Student: The target is a peptidyl-prolyl cis-trans isomerase from Shewanella, possibly one domain of it, and the binder is an 80-residue minibinder.
Target sequence: MKPYLSAMALLGLTACGGSDSSDTAPVEPTTPDMVISQCYNFETTMGDFVVGIDNVNMPITSENFSRYVDEGFYNNTIFHRIVNNFVNQGGGFSADLDKKATHGPIKNESSVGLKNEYGTIAMARTQVLDSATSQFFINISDNDDLDYPNQGGYAVFGKVVAGMEVVDMMNAVNTTNKTFKDGFIYSNVPVENIVVTQVSDISCPD
Starting binder sequence: DLEKLIKEAKKLIEEYIEKVKKQKTLEDKLKILLEMADELWDKYNLETQVRLKEDGELSIKVGLPNQMDGYWIEIEVPVD
Where on the target does the binder sit?

Tutor: Mostly along the target strand F184 to S187, where the binder's first strand pairs through its backbone: T48 with the target's S187, V50 with I185. Beside it, helix 2 of the binder lies near the target's N177 and I185, and binder E47 forms a salt bridge with the target's R81. Further along, binder M68 sits among the target's F86, F137, L146 and Y154, close to the polar loop residues R125 to Q127 and Q151. Every structure here, and every gain, loss or tie, is a computed estimate and not a measurement.

Student: The starting design is the current lead. Briefly: L to K at position 34, M to F at position 68 and D to N at position 69, and binding?

Tutor: Predicted to impair it, by a wide margin, so the lead stays. In the lead, L34 on helix 2 covers the target's N177 and I185, loop residue M68 fills the greasy pocket, and its neighbor D69 only grazes R81 and Q89. The mutant settles into no reliable arrangement, so there are no new contacts to compare, and the three swaps can't be told apart.

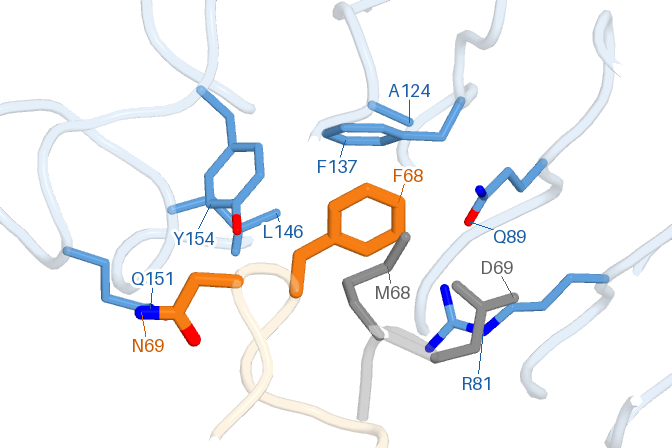
Close-up of M68F and D69N, with the old side chains in gray, the new ones in orange and target residues including R81, Q89, F137, L146 and Y154 in blue. Here and below, any dashes link polar atoms that lie close in one sampled model; the discussion ignores those that don't recur across predictions.

Student: I would like to know how the mutant with G to E at position 63 compares with the current lead in predicted affinity.

Tutor: It falls far short, and the lead is unchanged. G63 is on the binder's second strand and has no steady contact with the target, and the mutant gives no dependable pose. The contacts don't explain the drop; perhaps a large, charged side chain in place of glycine disturbs the binder itself.

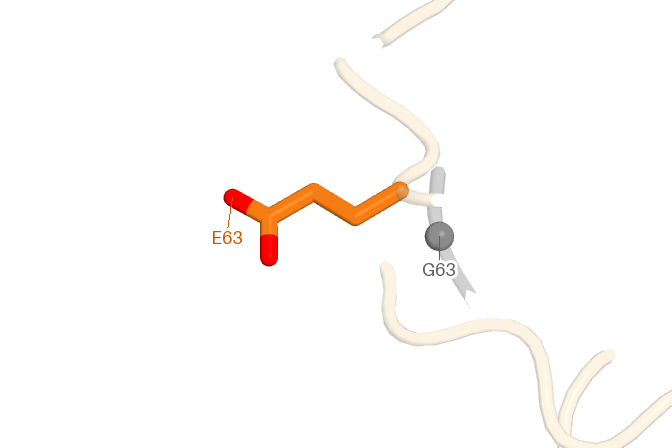
Close-up of G63E, with no target residue close enough to be drawn.

Student: What happens to binding when the binder carries only D to N at position 69?

Tutor: Binding probably improves, and this mutant becomes the current lead. D69 had only a loose brush with the target's R81 and Q89. N69 hydrogen-bonds through its side chain to Y154 and to the backbone of R125, and through its own backbone to Q127, while resting against T126 and Q127. Likely an uncharged polar side chain suits this polar stretch better than an acid. Elsewhere, binder P65 gains a backbone hydrogen bond to R81, while Y71 loses its packing against Q151.

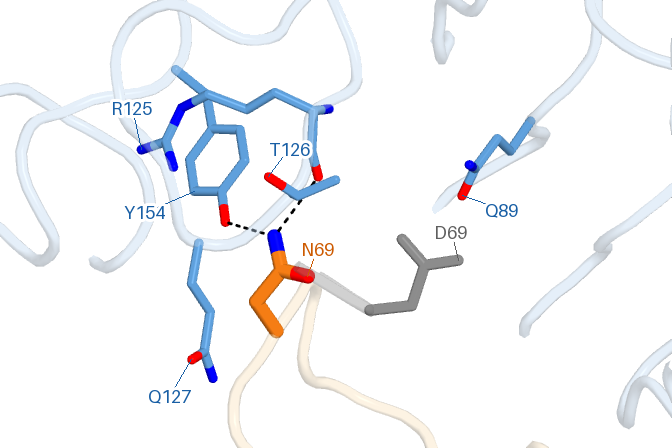
Close-up of D69N beside the target's Q89, R125, T126, Q127 and Y154.

Student: Briefly: L to K at position 34, A to M at position 37 and K to Y at position 61, and binding?

Tutor: Predicted to improve it greatly, and all three swaps carry forward. On helix 2, A37 had touched only N177; M37 reaches N177, I185 and S187, though the backbone hydrogen bond to N177 goes. K34 keeps I185 but gives up N177. Y61, on strand 2, has no steady target contact, and neither did K61. The pose also shifts, and binder R51 gains a hydrogen bond to the backbone of the target's D182. The longer, nonpolar M37 plausibly helps, but the swaps came together, so none earns the credit alone.

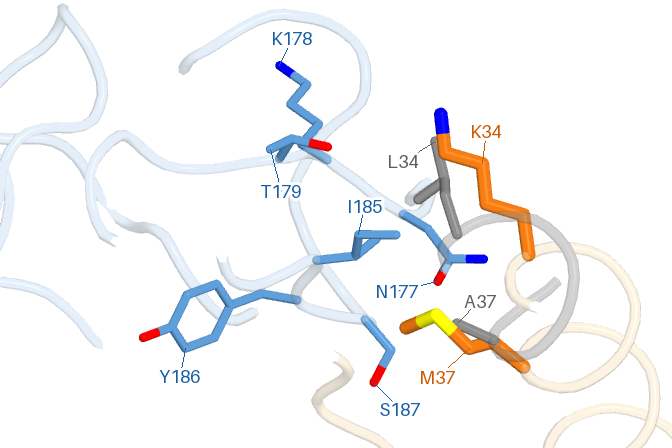
Close-up of A37M and L34K beside the target's N177, T179, I185, Y186 and S187.

Student: I would like to know how the mutant with M to A at position 37, T to S at position 48 and Q to E at position 49 compares with the current lead in predicted affinity.

Tutor: It falls far short, so the lead holds. A37 merely skims N177 and I185, where M37 had covered both and S187 too. On strand 1, S48 keeps the hydrogen bonds of T48 to S187, and E49 still lies against Y186, adding F184. Binder K34 also loses I185. The clearest local loss is at 37, which fits a side chain too short to reach, but the trial doesn't isolate it.

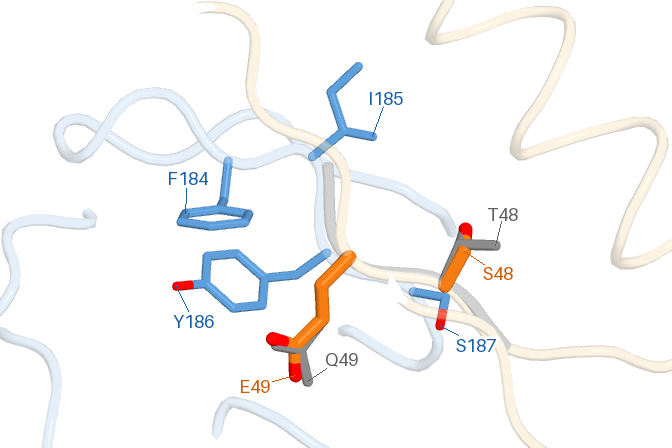
Close-up of Q49E and T48S beside the target's F184, I185, Y186 and S187, with the old binder laid onto the new pose.

Student: What happens to binding when the binder carries P to L at position 65?

Tutor: Binding probably stays level, and the lead keeps P65. This loop residue rests against the target's V83 either way, but L65 loses the backbone hydrogen bond to R81. In the shifted pose, binder E74 picks up a salt bridge with the target's K2, while E47 loses its packing on R81. One nonpolar side chain replacing another may be why so little changes.

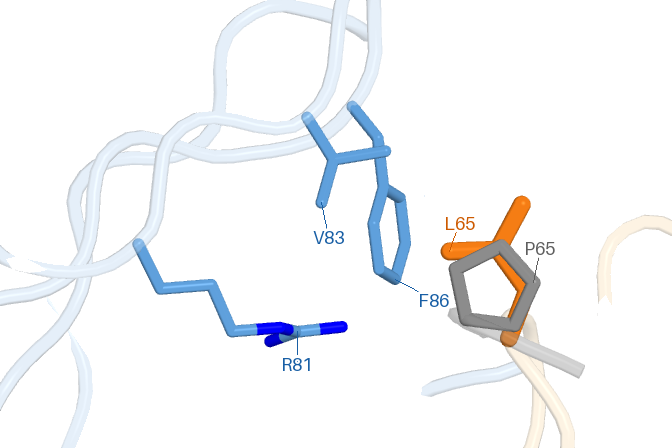
Close-up of P65L beside the target's R81, V83 and F86.

Student: Briefly: E to W at position 47, R to I at position 51 and M to Q at position 68, and binding?

Tutor: Predicted to impair it severely, so nothing carries forward. In the lead, E47 holds R81 by a salt bridge and N188 by a hydrogen bond; R51, on strand 1, bonds to the backbone of D182 and lies along G183 and F184; M68 now sits against Q127, with a backbone hydrogen bond to Q151. No trustworthy pose emerges for the mutant. Replacing two strongly polar side chains with largely nonpolar ones could cost those bonds, but the shares can't be separated.

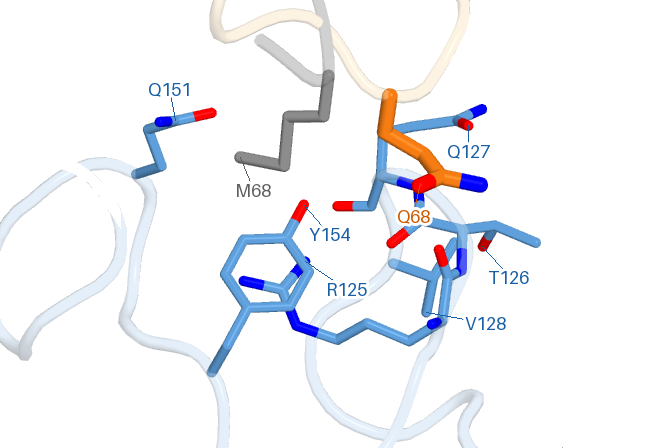
Close-up of M68Q near the target's R125, T126, Q127, Q151 and Y154, with the mutant laid onto the earlier design's pose.

Student: I would like to know how the mutant with E to L at position 47, Q to E at position 49 and R to M at position 51 compares with the current lead in predicted affinity.

Tutor: It falls far short, and the lead stands. E47 and R51 have the same polar contacts as before, and Q49 lies against Y186. Again the model commits to no arrangement. L47 can't hydrogen-bond to R81 or N188 through its side chain, which may contribute, but the three swaps remain entangled.

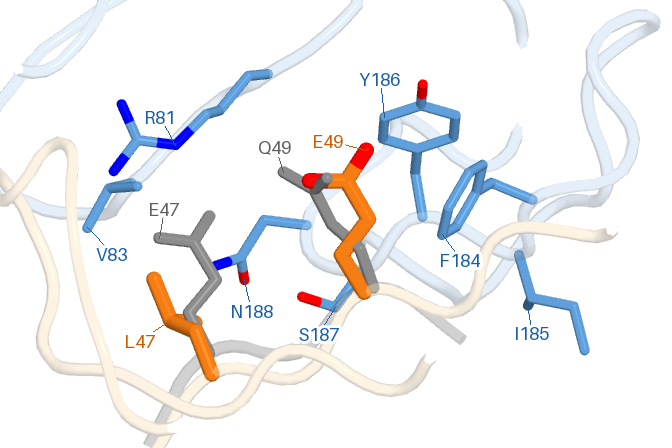
Close-up of E47L and Q49E near the target's R81, F184, Y186, S187 and N188, with the mutant laid onto the earlier design's pose.

Student: What happens to binding when the binder carries M to Q at position 37, N to S at position 66 and Q to L at position 67?

Tutor: Binding probably deteriorates sharply, so M37, N66 and Q67 stay. Q37 still covers N177 and I185 and even bonds to the backbone of I185, but it loses S187. In the loop, N66 had lain against F86 with a backbone hydrogen bond to Q151; S66 only grazes both. Residue 67 has just a marginal touch before and after. The smaller S66 may give up useful contact, though the trial can't separate that from the change at 37.

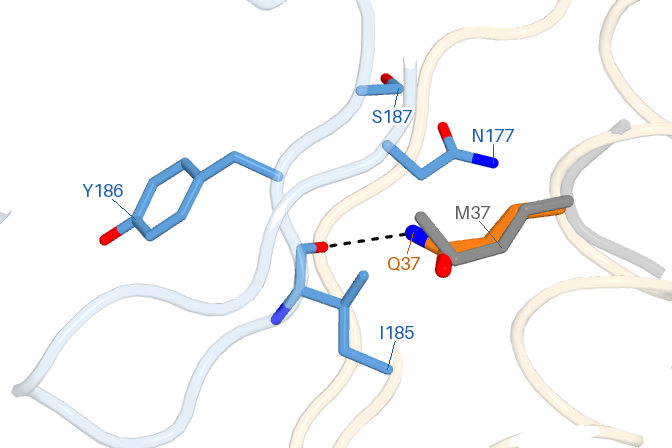
Close-up of M37Q beside the target's N177, I185, Y186 and S187.

Student: Briefly: L to Y at position 30, and binding?

Tutor: No real effect is predicted, and the lead keeps L30. On helix 2, L30 just grazes the target's I185. Y30 lies firmly against it and hydrogen-bonds to the backbone of G183. As the pose shifts, though, binder E47 loses its packing on R81 and N66 loses F86. The local gain may simply be offset by those losses.

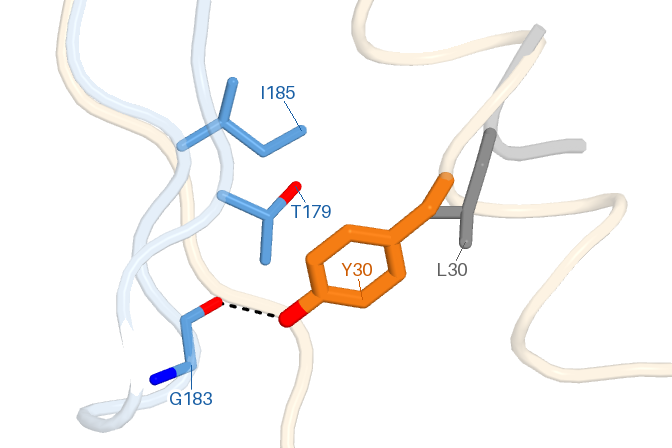
Close-up of L30Y beside the target's T179, G183 and I185.

Student: I would like to know how the mutant with only M to F at position 68 compares with the current lead in predicted affinity.

Tutor: It matches the lead closely, so M68 is retained. M68 has Q127 and a backbone hydrogen bond to Q151; F68 trades these for packing against L11, F86, L146, Q151 and Y154. Both side chains are large and nonpolar, which may be why either is tolerated here.

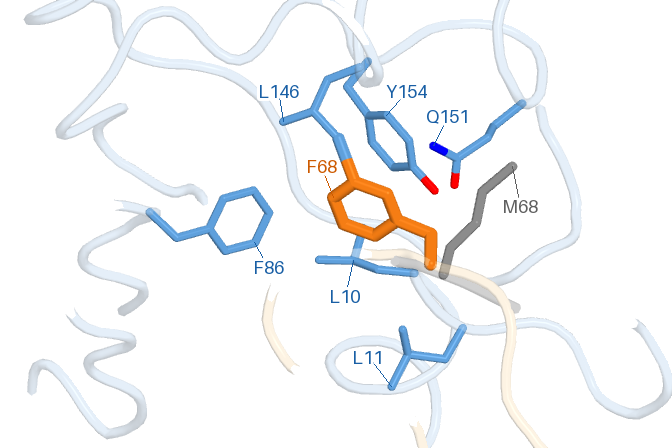
Close-up of M68F beside the target's L11, F86, L146, Q151 and Y154, with the old binder laid onto the new pose.

Student: What happens to binding when the binder carries E to Q at position 47?

Tutor: Binding probably deteriorates badly, and E47 remains in the lead. Q47 keeps a hydrogen bond to R81 but loses the salt bridge, the packing on R81 and the bond to N188. Fewer contacts from this loop position fit the drop, though whether charge or placement matters more is not settled by this swap.

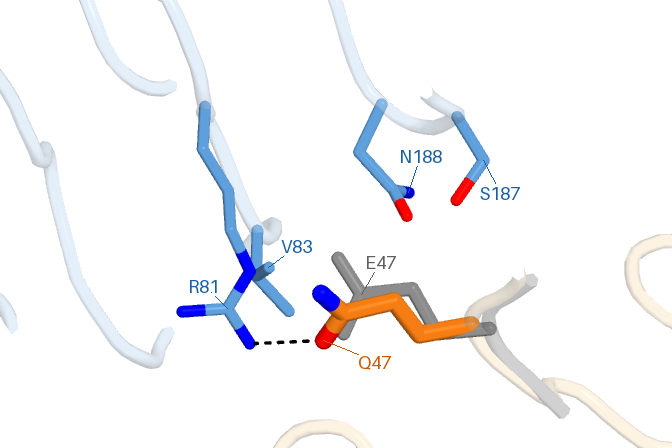
Close-up of E47Q beside the target's R81, V83, S187 and N188.

Student: Briefly: W to K at position 41, and binding?

Tutor: Little or no effect is predicted, so W41 stays. This helix 2 residue only skims N188; K41 hydrogen-bonds to it. Binder K34 also gains a bond to the target's T179, but T48 loses its backbone pairing with S187 and R51 its bond to the backbone of D182. New polar contacts may be balancing lost ones.

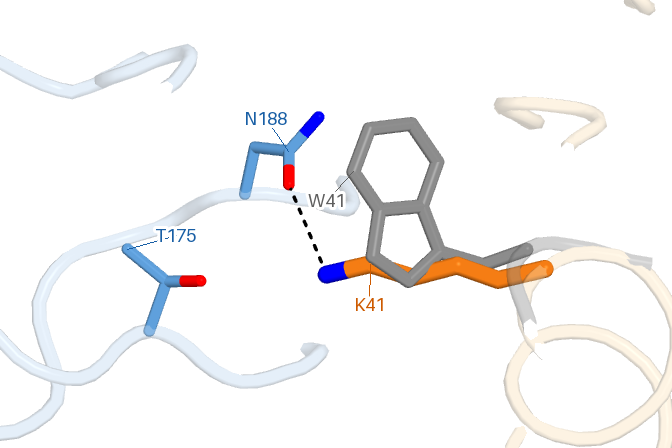
Close-up of W41K beside the target's T175 and N188.

Student: I would like to know how the mutant with E to N at position 47 compares with the current lead in predicted affinity.

Tutor: It outperforms the lead, and N47 carries forward. The salt bridge goes, but the side chain now hydrogen-bonds to R81, S187, N188 and the backbone of S187, and still lies against R81. Binder N69 also gains bonds to Q151 and Y154, while P65 loses R81. Q carries the same amide on a longer side chain, so the shorter reach of N probably suits this spot.

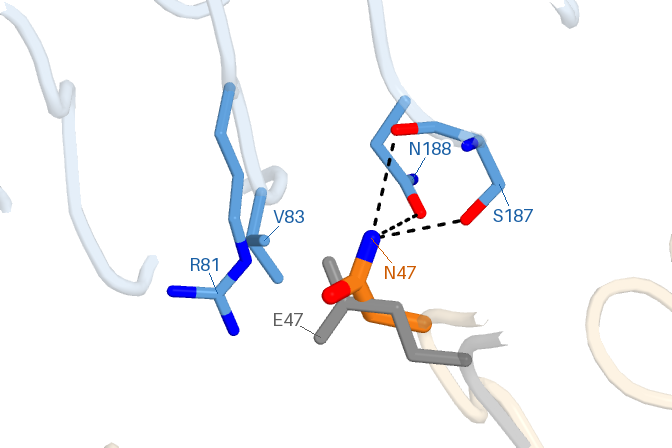
Close-up of E47N beside the target's R81, V83, S187 and N188.

Student: What happens to binding when the binder carries L to F at position 2, L to D at position 64 and M to I at position 68?

Tutor: Binding probably deteriorates markedly, so the lead is unchanged. Positions 2, on helix 1, and 64, in a loop, have no steady target contact before or after. In this lead M68 reaches F86, V87, F137, L146 and Y154; I68 keeps only Y154 and adds Q151. Its shorter side chain may fill the pocket less well, but the other two swaps could also be responsible.

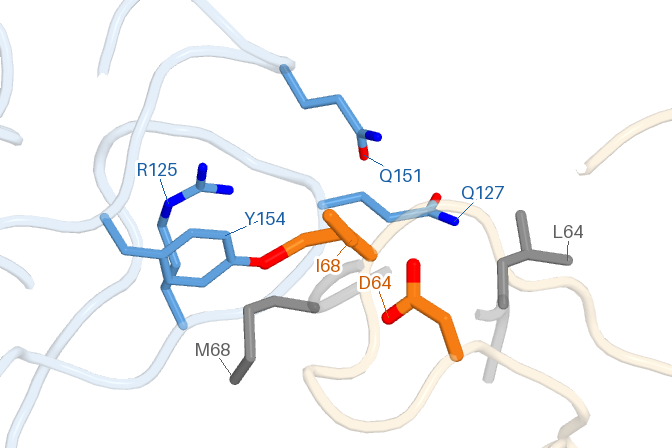
Close-up of M68I and L64D near the target's R125, Q127, Q151 and Y154, with the old binder laid onto the new pose.

Student: Briefly: R to L at position 51, and binding?

Tutor: Predicted to impair it strongly, so R51 stays. L51 still lies along G183 and F184 but loses the hydrogen bond to the backbone of D182. Nonpolar contact alone seems not to replace the polar one. Binder N47 also loses its bond to the backbone of S187.

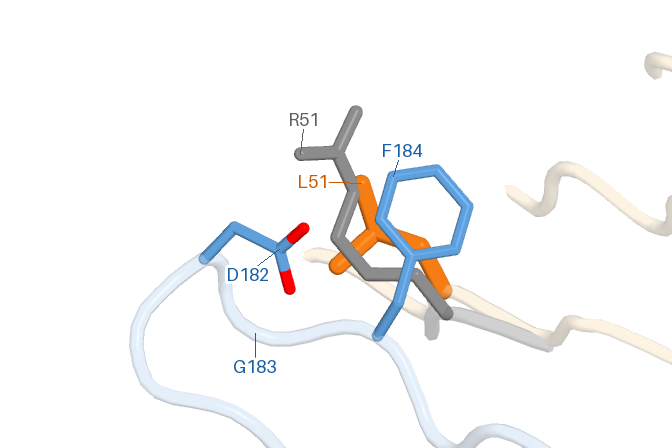
Close-up of R51L beside the target's D182, G183 and F184.

Student: I would like to know how the mutant with only L to F at position 2 compares with the current lead in predicted affinity.

Tutor: It falls short, and L2 is kept. Neither side chain has a steady target contact, yet binder N47 loses its packing on R81 and its bonds to S187. The contacts show that loss without explaining how a change on helix 1 causes it.

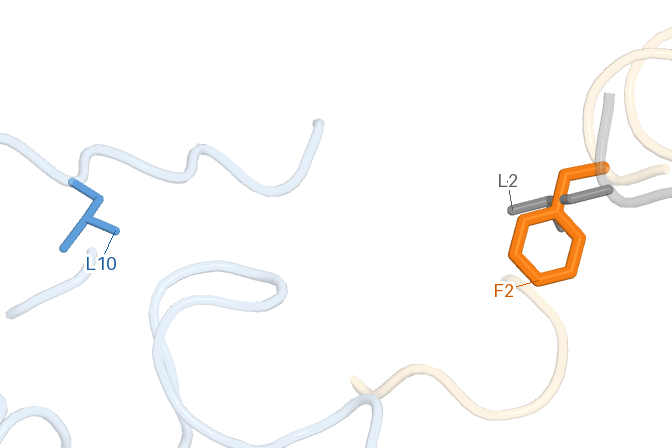
Close-up of L2F, with the target's L10 drawn.

Student: What happens to binding when the binder carries G to Q at position 70?

Tutor: Binding probably deteriorates greatly, so G70 stays. On strand 3, G70 only brushes the target's M8; Q70 makes equally slight contact with Q127 and Q151. Meanwhile W41 loses N188, and N47 loses R81 and the backbone of S187. A bulkier side chain may be hard to fit here without disturbing the pose.

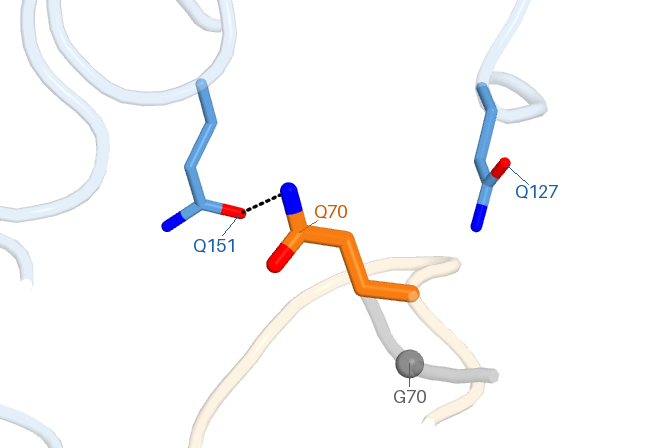
Close-up of G70Q beside the target's Q127 and Q151.

Student: Which design is the overall best, and what does it carry?

Tutor: The mutant that introduced N47. It combines K34, M37, N47, Y61 and N69, and is predicted to bind far better than the starting design, with a confidently modelled interface.
Final binder sequence: DLEKLIKEAKKLIEEYIEKVKKQKTLEDKLKILKEMMDELWDKYNLNTQVRLKEDGELSIYVGLPNQMNGYWIEIEVPVD

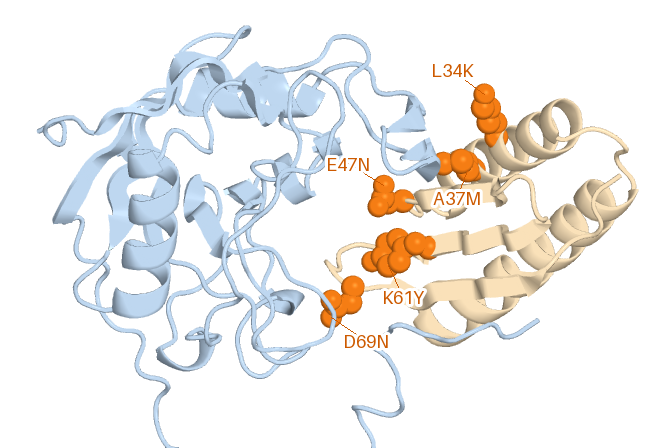
The whole final complex, with the target in pale blue, the binder in pale orange and the side chains that differ from the start as orange spheres.

Student: So what does this target want from a binder?

Tutor: The predictions favor a binder strand paired with the target's I185 and S187, flanked by well-chosen side chains. At 47, beside R81, S187 and N188, they favor a compact polar N: E is workable, Q alone is much worse, and W and L appear only in failing combinations. At 51, keep R for the backbone of D182, since L alone is costly.

On helix 2, a long nonpolar M at 37 looks useful against N177, I185 and S187. A and Q there both sit in much weaker mutants, but always with other swaps, so that lesson is tentative. The same caution covers K34 and Y61, whose separate worth is unknown.

At 68, the pocket around F86, L146 and Y154 accepts a large nonpolar side chain, M or F; Q and I are doubtful, having been tried only in company. At 69, N suits the polar surroundings of Y154, Q127 and Q151 better than D.

Positions 30, 41 and 65 tolerate the single swaps tried, with no predicted gain. Avoid E at 63, Q at 70 and F at 2: residues with little or no target contact can still matter, and a new contact helps only if the rest of the interface holds.